The surface this nanobody covers on its target, a beta-hydroxyacyl-ACP dehydratase from Betaproteobacteria, includes an exposed strand, the acidic loop that follows it, and a neighbouring helix with both basic and hydrophobic side chains. All structures and binding effects described here are computed, and none has been measured.

Target sequence: MTRISFTFEADHPAFAGHFPGRPIVPGVQLLDRVEKIAEFECGPCELKVAKFLSPAGPGELLDLEYSVEDGLLSFEIRCGDRRIATGRFSSRTS

Starting nanobody: EVQLVESGGGLVEAGGSLRLSCVASGLTVSTYDMAWFRQVPGQEREFVSHIEAYYGTRYYADSVKGRFTISRDNAKNAMYLQMNELKPDDTAVYYCAAGRVPGFRLLRAEGYDFWGQGTQVTVSS

The two are predicted to dock like this:
Amino acid sequence: MTRISFTFEADHPAFAGHFPGRPIVPGVQLLDRVEKIAEFECGPCELKVAKFLSPAGPGELLDLEYSVEDGLLSFEIRCGDRRIATGRFSSRTS
Amino acid sequence: EVQLVESGGGLVEAGGSLRLSCVASGLTVSTYDMAWFRQVPGQEREFVSHIEAYYGTRYYADSVKGRFTISRDNAKNAMYLQMNELKPDDTAVYYCAAGRVPGFRLLRAEGYDFWGQGTQVTVSS
């Protein structure tokens, strides 16, 4: 189980247009970064499942936990006790 | 020619604070993936923190989260590491590193192309 923390500061471009008065981190921004970790750990991979459980906002410290087993990366993103997203990437054999 | 120059290290008591600076020449810090690593003699370099090129998403090792803050100042072409609540286990040589896009190099020293010479941080108990 590997753990790393990350933040999107309020001036991060991801918040442009998402949404006036209610900035949230778009889910694709979360998945893109987990995918890059998965490609680094497992090589080329594909998303098998993703669930977005609650929104993440500017400046929040997000904790990513993941594990890799037989080319499968399973992950969860939390902010304190709040679950943000979970999912799984699987290594491709192409 | 690329140069990365760290400064701001020193001796500090546990619980204290330091701010490390990394001033770059030959590259623009906002367009590179920039990172801090640290090393204790006889051990591999350990990831501390990373700030993404362009967008500036900030990453922290679990051991420093909530205590350390990475930032950059584009006008000064510099990157910083604010280190609060320092512990004896934070004692190490701290290195500034830069990686060329494209690519995510978050946790591995091998993913970075340019390195500074290091600055010593010593935390006494």

Residues are numbered sequentially along each chain, not by an antibody scheme. Substitutions are always in the binder, and each round is compared with the parent sequence, the best design up to that point.

## Round 1: position 56

What does G56R do in CDR2?

Prediction: It ranks lower. The binder's Gly56 only grazes the target's His12, whereas arginine forms salt bridges with Glu9 and Asp11 in the acidic loop. The charges match, but the binder's Thr57 stops packing against the target's Arg33, which may offset the gain.

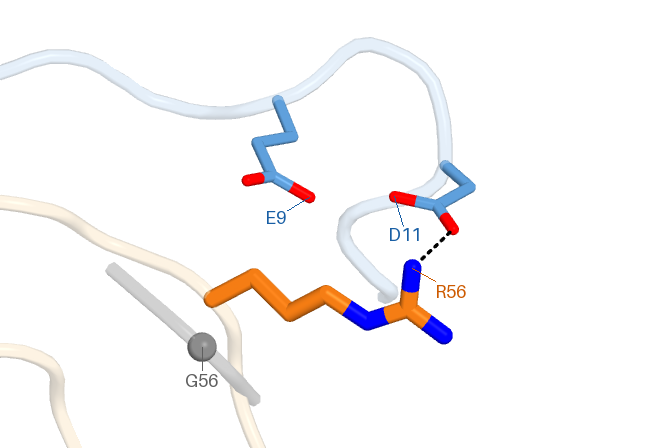
G56R beside the target's Glu9 and Asp11, with the old side chain gray, the new one orange and target residues blue. Dashes in these pictures mark polar contacts in a single prediction; the text counts only contacts that most of the models share.

## Round 2: position 57

How does T57R fare next door?

Prediction: It scores far below the parent sequence, with no reliable binding pose. Thr57 packs against the target's Phe8 and Arg33 and hydrogen-bonds to His12 and Arg33. A long, positive side chain probably fits poorly here, close to another arginine.

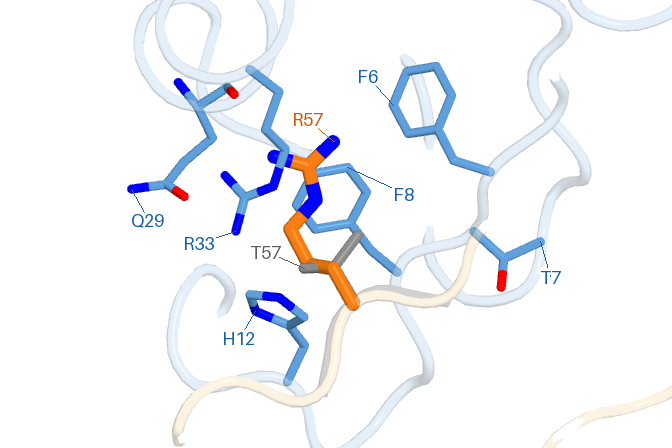
T57R overlaid on the parent's pose, among the target's Phe8, His12 and Arg33.

## Round 3: CDR2 and CDR3

What happens with Y55E + T57N + R58N + R108H?

Prediction: The variant comes out far behind and cannot be placed confidently. It disturbs Tyr55's packing on the target's His12 and Pro13, Thr57's hydrogen bonds, Arg58's salt bridge to Glu9 and Arg108's contact with Phe40. No one substitution can be blamed.

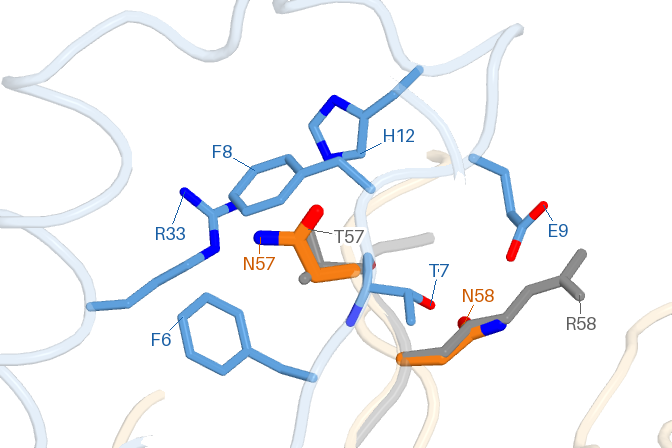
T57N and R58N overlaid on the parent's pose, near the target's Thr7, Glu9, His12 and Arg33.

## Round 4: position 52

What is the effect of E52D in CDR2?

Prediction: The design ranks lower. Glutamate and aspartate both form a salt bridge with the target's Arg33, so the contacts leave the drop unexplained. The shorter acid may simply reach less comfortably.

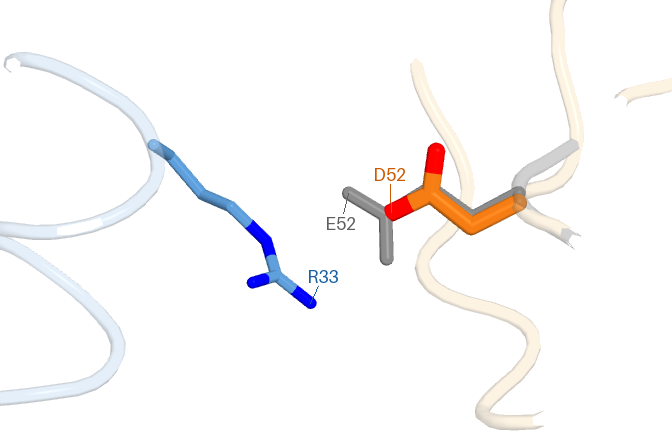
E52D and the target's Arg33.

## Round 5: position 59

Where does Y59D land?

Prediction: Far below the parent, without a dependable pose. This CDR2 tyrosine lies against the target's Ile4, Phe6 and Arg33. Aspartate could in principle pair with the arginine, but it probably cannot replace a ring on the two hydrophobic residues.

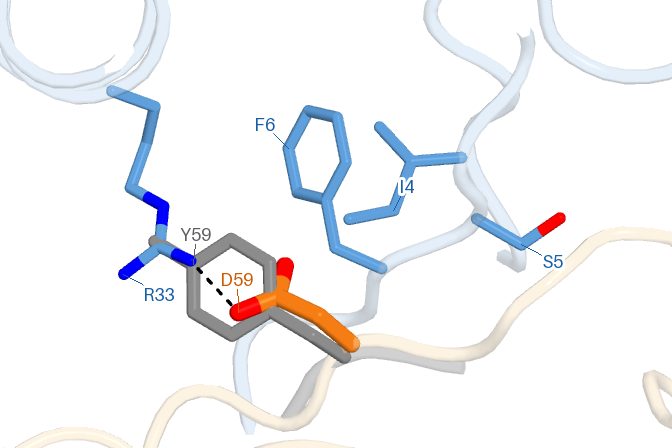
Y59D with the target's Ile4, Phe6 and Arg33.

## Round 6: position 108

How does R108Y compare in CDR3?

Prediction: It ranks higher and joins the parent sequence. Like the arginine, tyrosine packs on Phe40 of the target's helix, and it adds a hydrogen bond to Glu41. An aromatic ring with a polar tip plausibly suits this pair of neighbours.

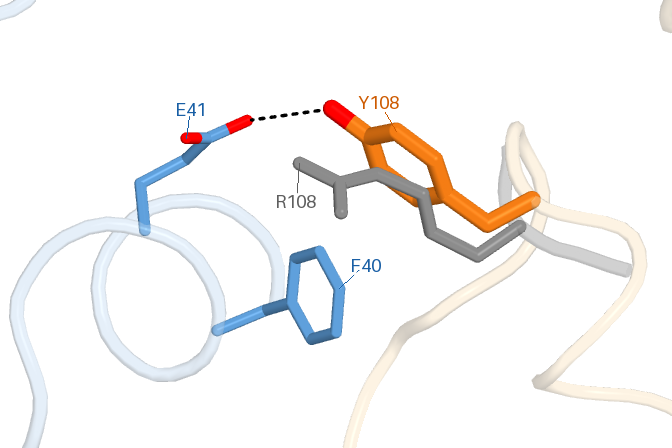
R108Y against the target's Phe40 and Glu41.

## Round 7: both loops

What comes of Y55F + R58H + F104S + Y108L?

Prediction: The combination scores far below the parent, and its pose is uncertain. Beyond removing Tyr55's hydroxyl, it replaces the arginine facing the target's Glu9 and strips two CDR3 rings from Lys36, Ile37 and Phe40. Any of these losses could contribute.

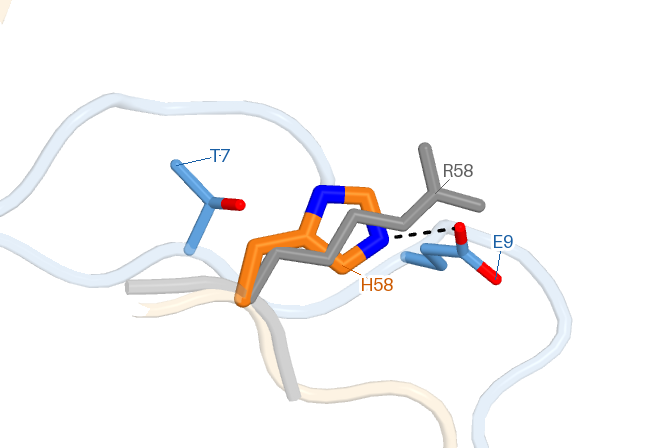
R58H near the target's Thr7 and Glu9.

## Round 8: position 55

What does Y55S do in CDR2?

Prediction: It comes out ahead and is carried forward. Serine sits against the target's His12 and Pro13, just as tyrosine does. The ring is evidently dispensable, though the contacts do not reveal why the smaller residue is preferred.

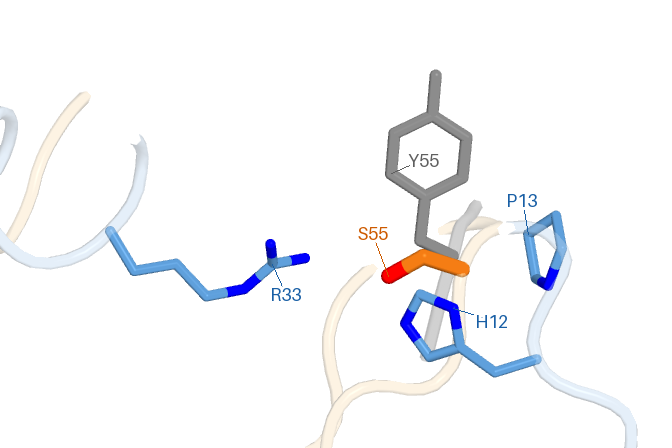
Y55S with the target's His12, Pro13 and Arg33.

## Round 9: glycines and their neighbours

How does G56R + R58K + G103W + F104P perform?

Prediction: It scores above the parent sequence, and all four substitutions are kept. In CDR2, Arg56 packs on the target's Glu9 and Asp11, with a backbone hydrogen bond to the first and a salt bridge to the second. Lys58 preserves the old arginine's backbone bond to Thr7 and salt bridge to Glu9.

In CDR3, Gly103 scarcely reaches the target's Lys36. Tryptophan spans strand and helix, packing on Ile4, Arg33, Lys36 and Ile37 and hydrogen-bonding to Arg33's backbone. Pro104 keeps the phenylalanine's contacts with Lys36 and Phe40 and adds Ile37.

Elsewhere, the binder's Tyr60 gains the target's Leu61, while Thr57 loses its packing on Phe8 and Arg33, and Tyr59 leaves Ile4. The gain belongs to the set as a whole, especially since G56R alone ranks lower in round 1.

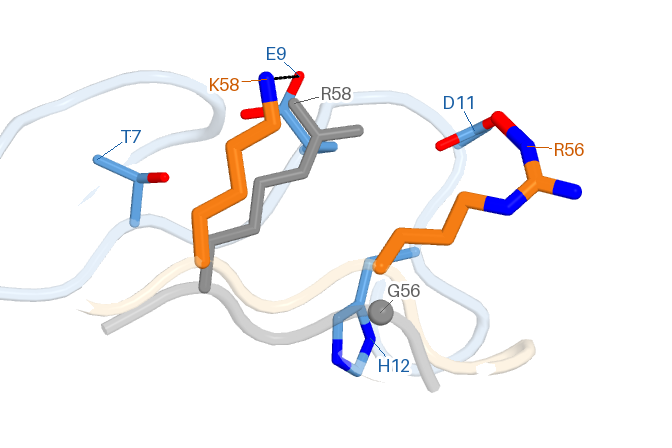
R58K and G56R along the target's Thr7, Glu9, Asp11 and His12.

## Round 10: positions 54 to 57

What follows from Y54K + S55A + R56D + T57Y?

Prediction: The design falls far behind, with no convincing pose. The binder's Tyr54 hardly meets the target, and Ser55 now bonds to His12 through its backbone. Likelier problems are an aspartate facing the acidic Glu9 and Asp11 and a bulky ring in Thr57's place, though neither is isolated.

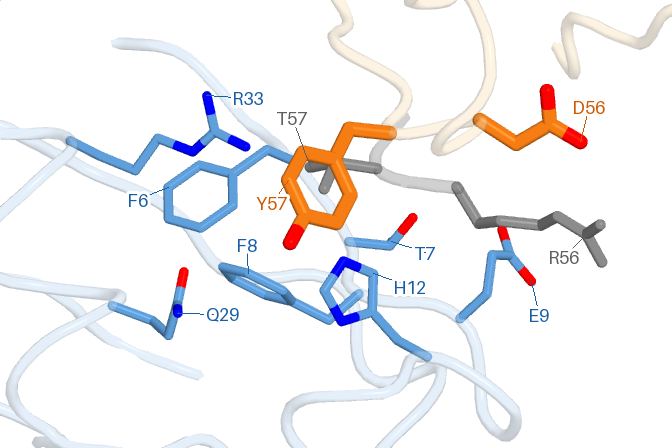
T57Y and R56D near the target's Phe8, Glu9, His12 and Arg33.

## Round 11: threonine to valine

Does T57V change the ranking?

Prediction: It is about level, so the parent keeps Thr57. Valine, similar in shape but lacking the hydroxyl, trades hydrogen bonds to the target's His12 and Arg33 for packing on Phe6 and Phe8. The two kinds of contact seem roughly interchangeable here.

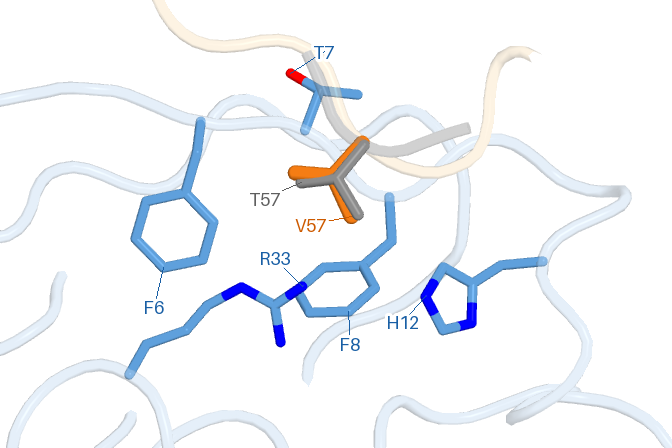
T57V among the target's Phe6, Phe8, His12 and Arg33.

## Round 12: across CDR2

Where does E52D + Y54W + S55L + Y59M rank?

Prediction: Far lower, and no trustworthy pose emerges. The set enlarges positions 54 and 55 beside the target's loop and removes Tyr59, which now packs on Phe6 and hydrogen-bonds to Arg33. E52D is unfavourable alone in round 4, but its share here is unknown.

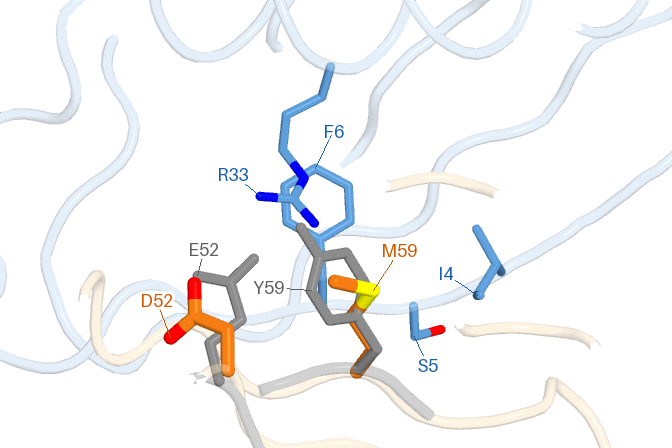
Y59M and E52D with the target's Ile4, Phe6 and Arg33.

## Round 13: glutamate to tryptophan

What about E52W?

Prediction: It scores far below the parent sequence and lacks a settled pose. By now Glu52 only brushes the target's Arg33, so a lost contact explains little. Tryptophan may crowd the interface, or the nearby negative charge may still matter.

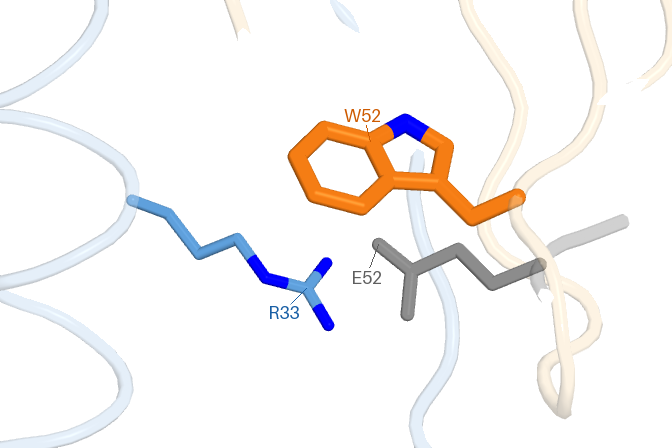
E52W and the target's Arg33.

## Round 14: position 103

How does W103Y compare?

Prediction: It ranks far lower. Tyrosine still packs on the target's Arg33, Lys36 and Ile37, but loses Ile4 and the hydrogen bond to Arg33's backbone. The binder's framework Phe47 also leaves Ile4, although Tyr59 regains it. Tryptophan's wider ring and its NH group probably fit this spot unusually well.

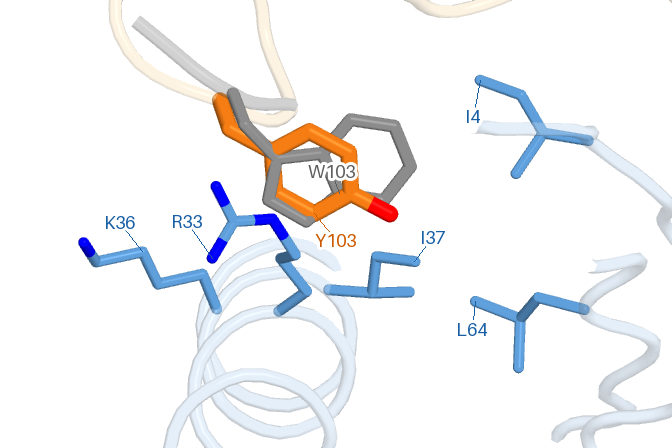
W103Y among the target's Ile4, Arg33, Lys36, Ile37 and Leu64.

## Round 15: threonine to alanine

What does T57A do?

Prediction: The variant comes out behind. Alanine gives up the hydrogen bonds to the target's His12 and Arg33 and makes only glancing contact with them and Thr7. Unlike valine, it seems too small to compensate through packing.

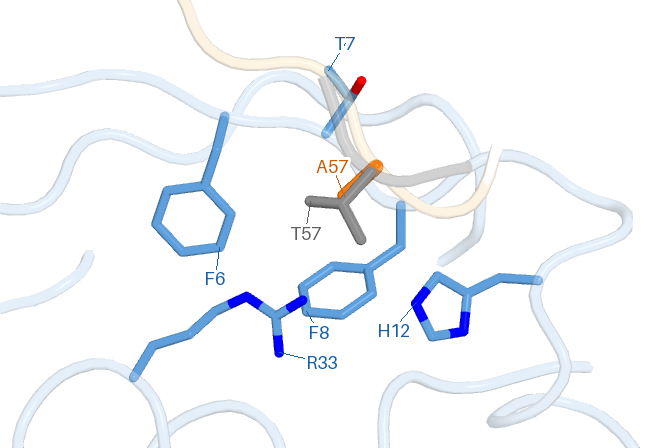
T57A near the target's Thr7, His12 and Arg33.

## Round 16: loop and helix contacts

How does R56D + T57L + W103S + Y108R fare?

Prediction: It scores far below the parent, with its placement unresolved. The set reverses the charge facing the target's Asp11, removes Thr57's hydroxyl, and takes away the rings on Ile37 and Phe40. Several of these could hurt, and their effects cannot be separated.

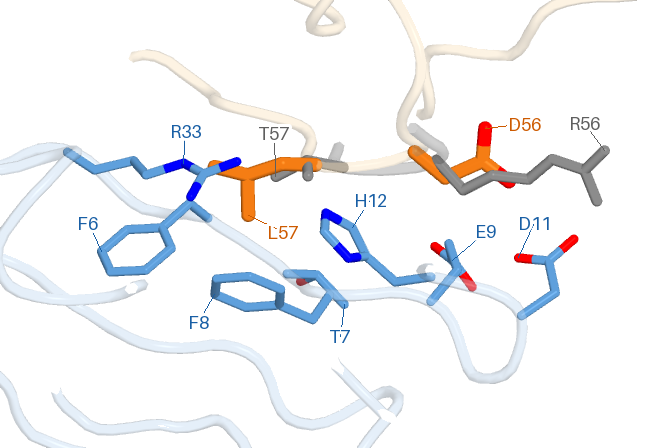
T57L and R56D near the target's Glu9, Asp11, His12 and Arg33.

## Round 17: earlier residues

What happens when S55Y + K58R + P104F + Y108R restores four starting residues?

Prediction: The design ranks far lower and has no credible pose. In the parent, these positions meet the target's His12, Glu9 and helix. The starting design accommodates all four old residues, so they may be a poor match for Arg56 and Trp103, which remain.

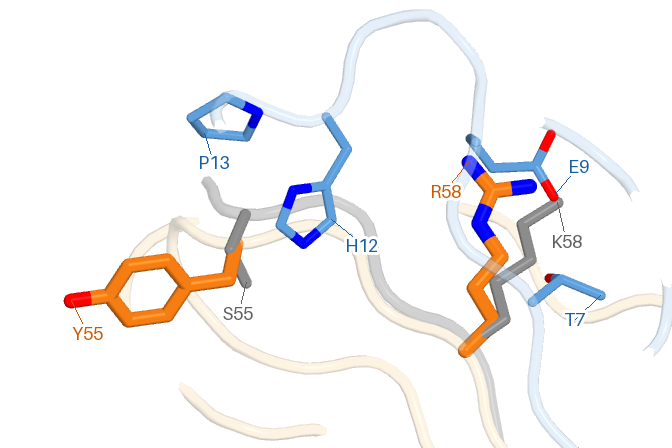
K58R and S55Y beside the target's Thr7, Glu9, His12 and Pro13.

## Round 18: position 107

What is the effect of L107F in CDR3?

Prediction: It comes out far behind. Leucine and phenylalanine both pack on the target's Ile4, so the contacts offer no explanation. The rigid ring may fit badly where the binder's Phe47 and Trp103 also converge.

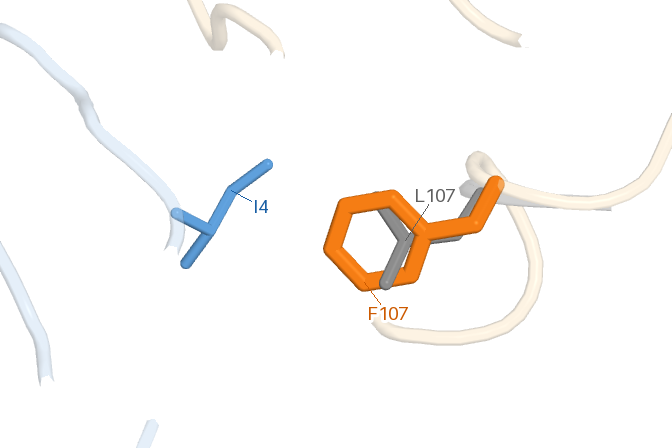
L107F against the target's Ile4.

## What the target wants

The best design is the one from round 9, carrying Y55S + G56R + R58K + G103W + F104P + R108Y. It ranks far above the start, with a confidently predicted interface.

Final nanobody: EVQLVESGGGLVEAGGSLRLSCVASGLTVSTYDMAWFRQVPGQEREFVSHIEAYSRTKYYADSVKGRFTISRDNAKNAMYLQMNELKPDDTAVYYCAAGRVPWPRLLYAEGYDFWGQGTQVTVSS

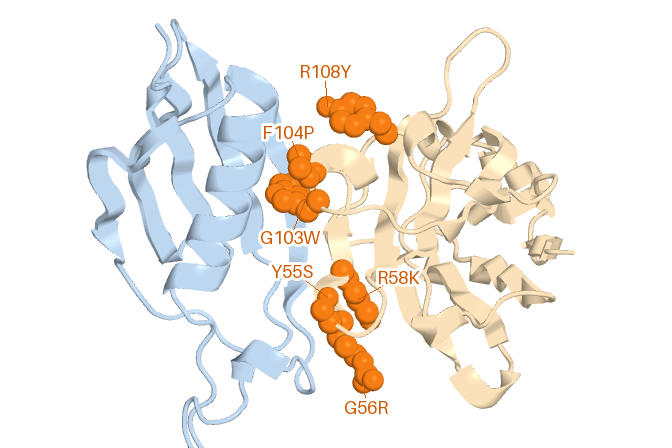
The final complex, with the target pale blue, the binder pale orange and side chains that differ from the start as orange spheres.

Along the target's strand and loop, the predictions favor a binder that pairs backbone to backbone: Tyr60 with Ser5, Lys58 with Thr7 and Arg56 with Glu9. In the best design, Arg56 and Lys58 also complement the loop's acids, although arginine at 56 does not help when introduced alone. The framework's Lys65 adds a salt bridge to the target's Asp63.

Elsewhere in CDR2, the predictions favor serine over tyrosine at 55, a small branched threonine or valine at 57, glutamate at 52 and tyrosine at 59. Facing the helix, they favor tryptophan at 103 and tyrosine at 108, with Pro104 and Arg105 also covering the target's Phe40 and Leu107 resting on Ile4.

The substitutions to avoid, by these predictions, are arginine or alanine at 57, aspartate or tryptophan at 52, aspartate at 59, tyrosine at 103 and phenylalanine at 107. Several of these are chemically conservative, which suggests that this surface asks for a close match in shape as well as in chemistry.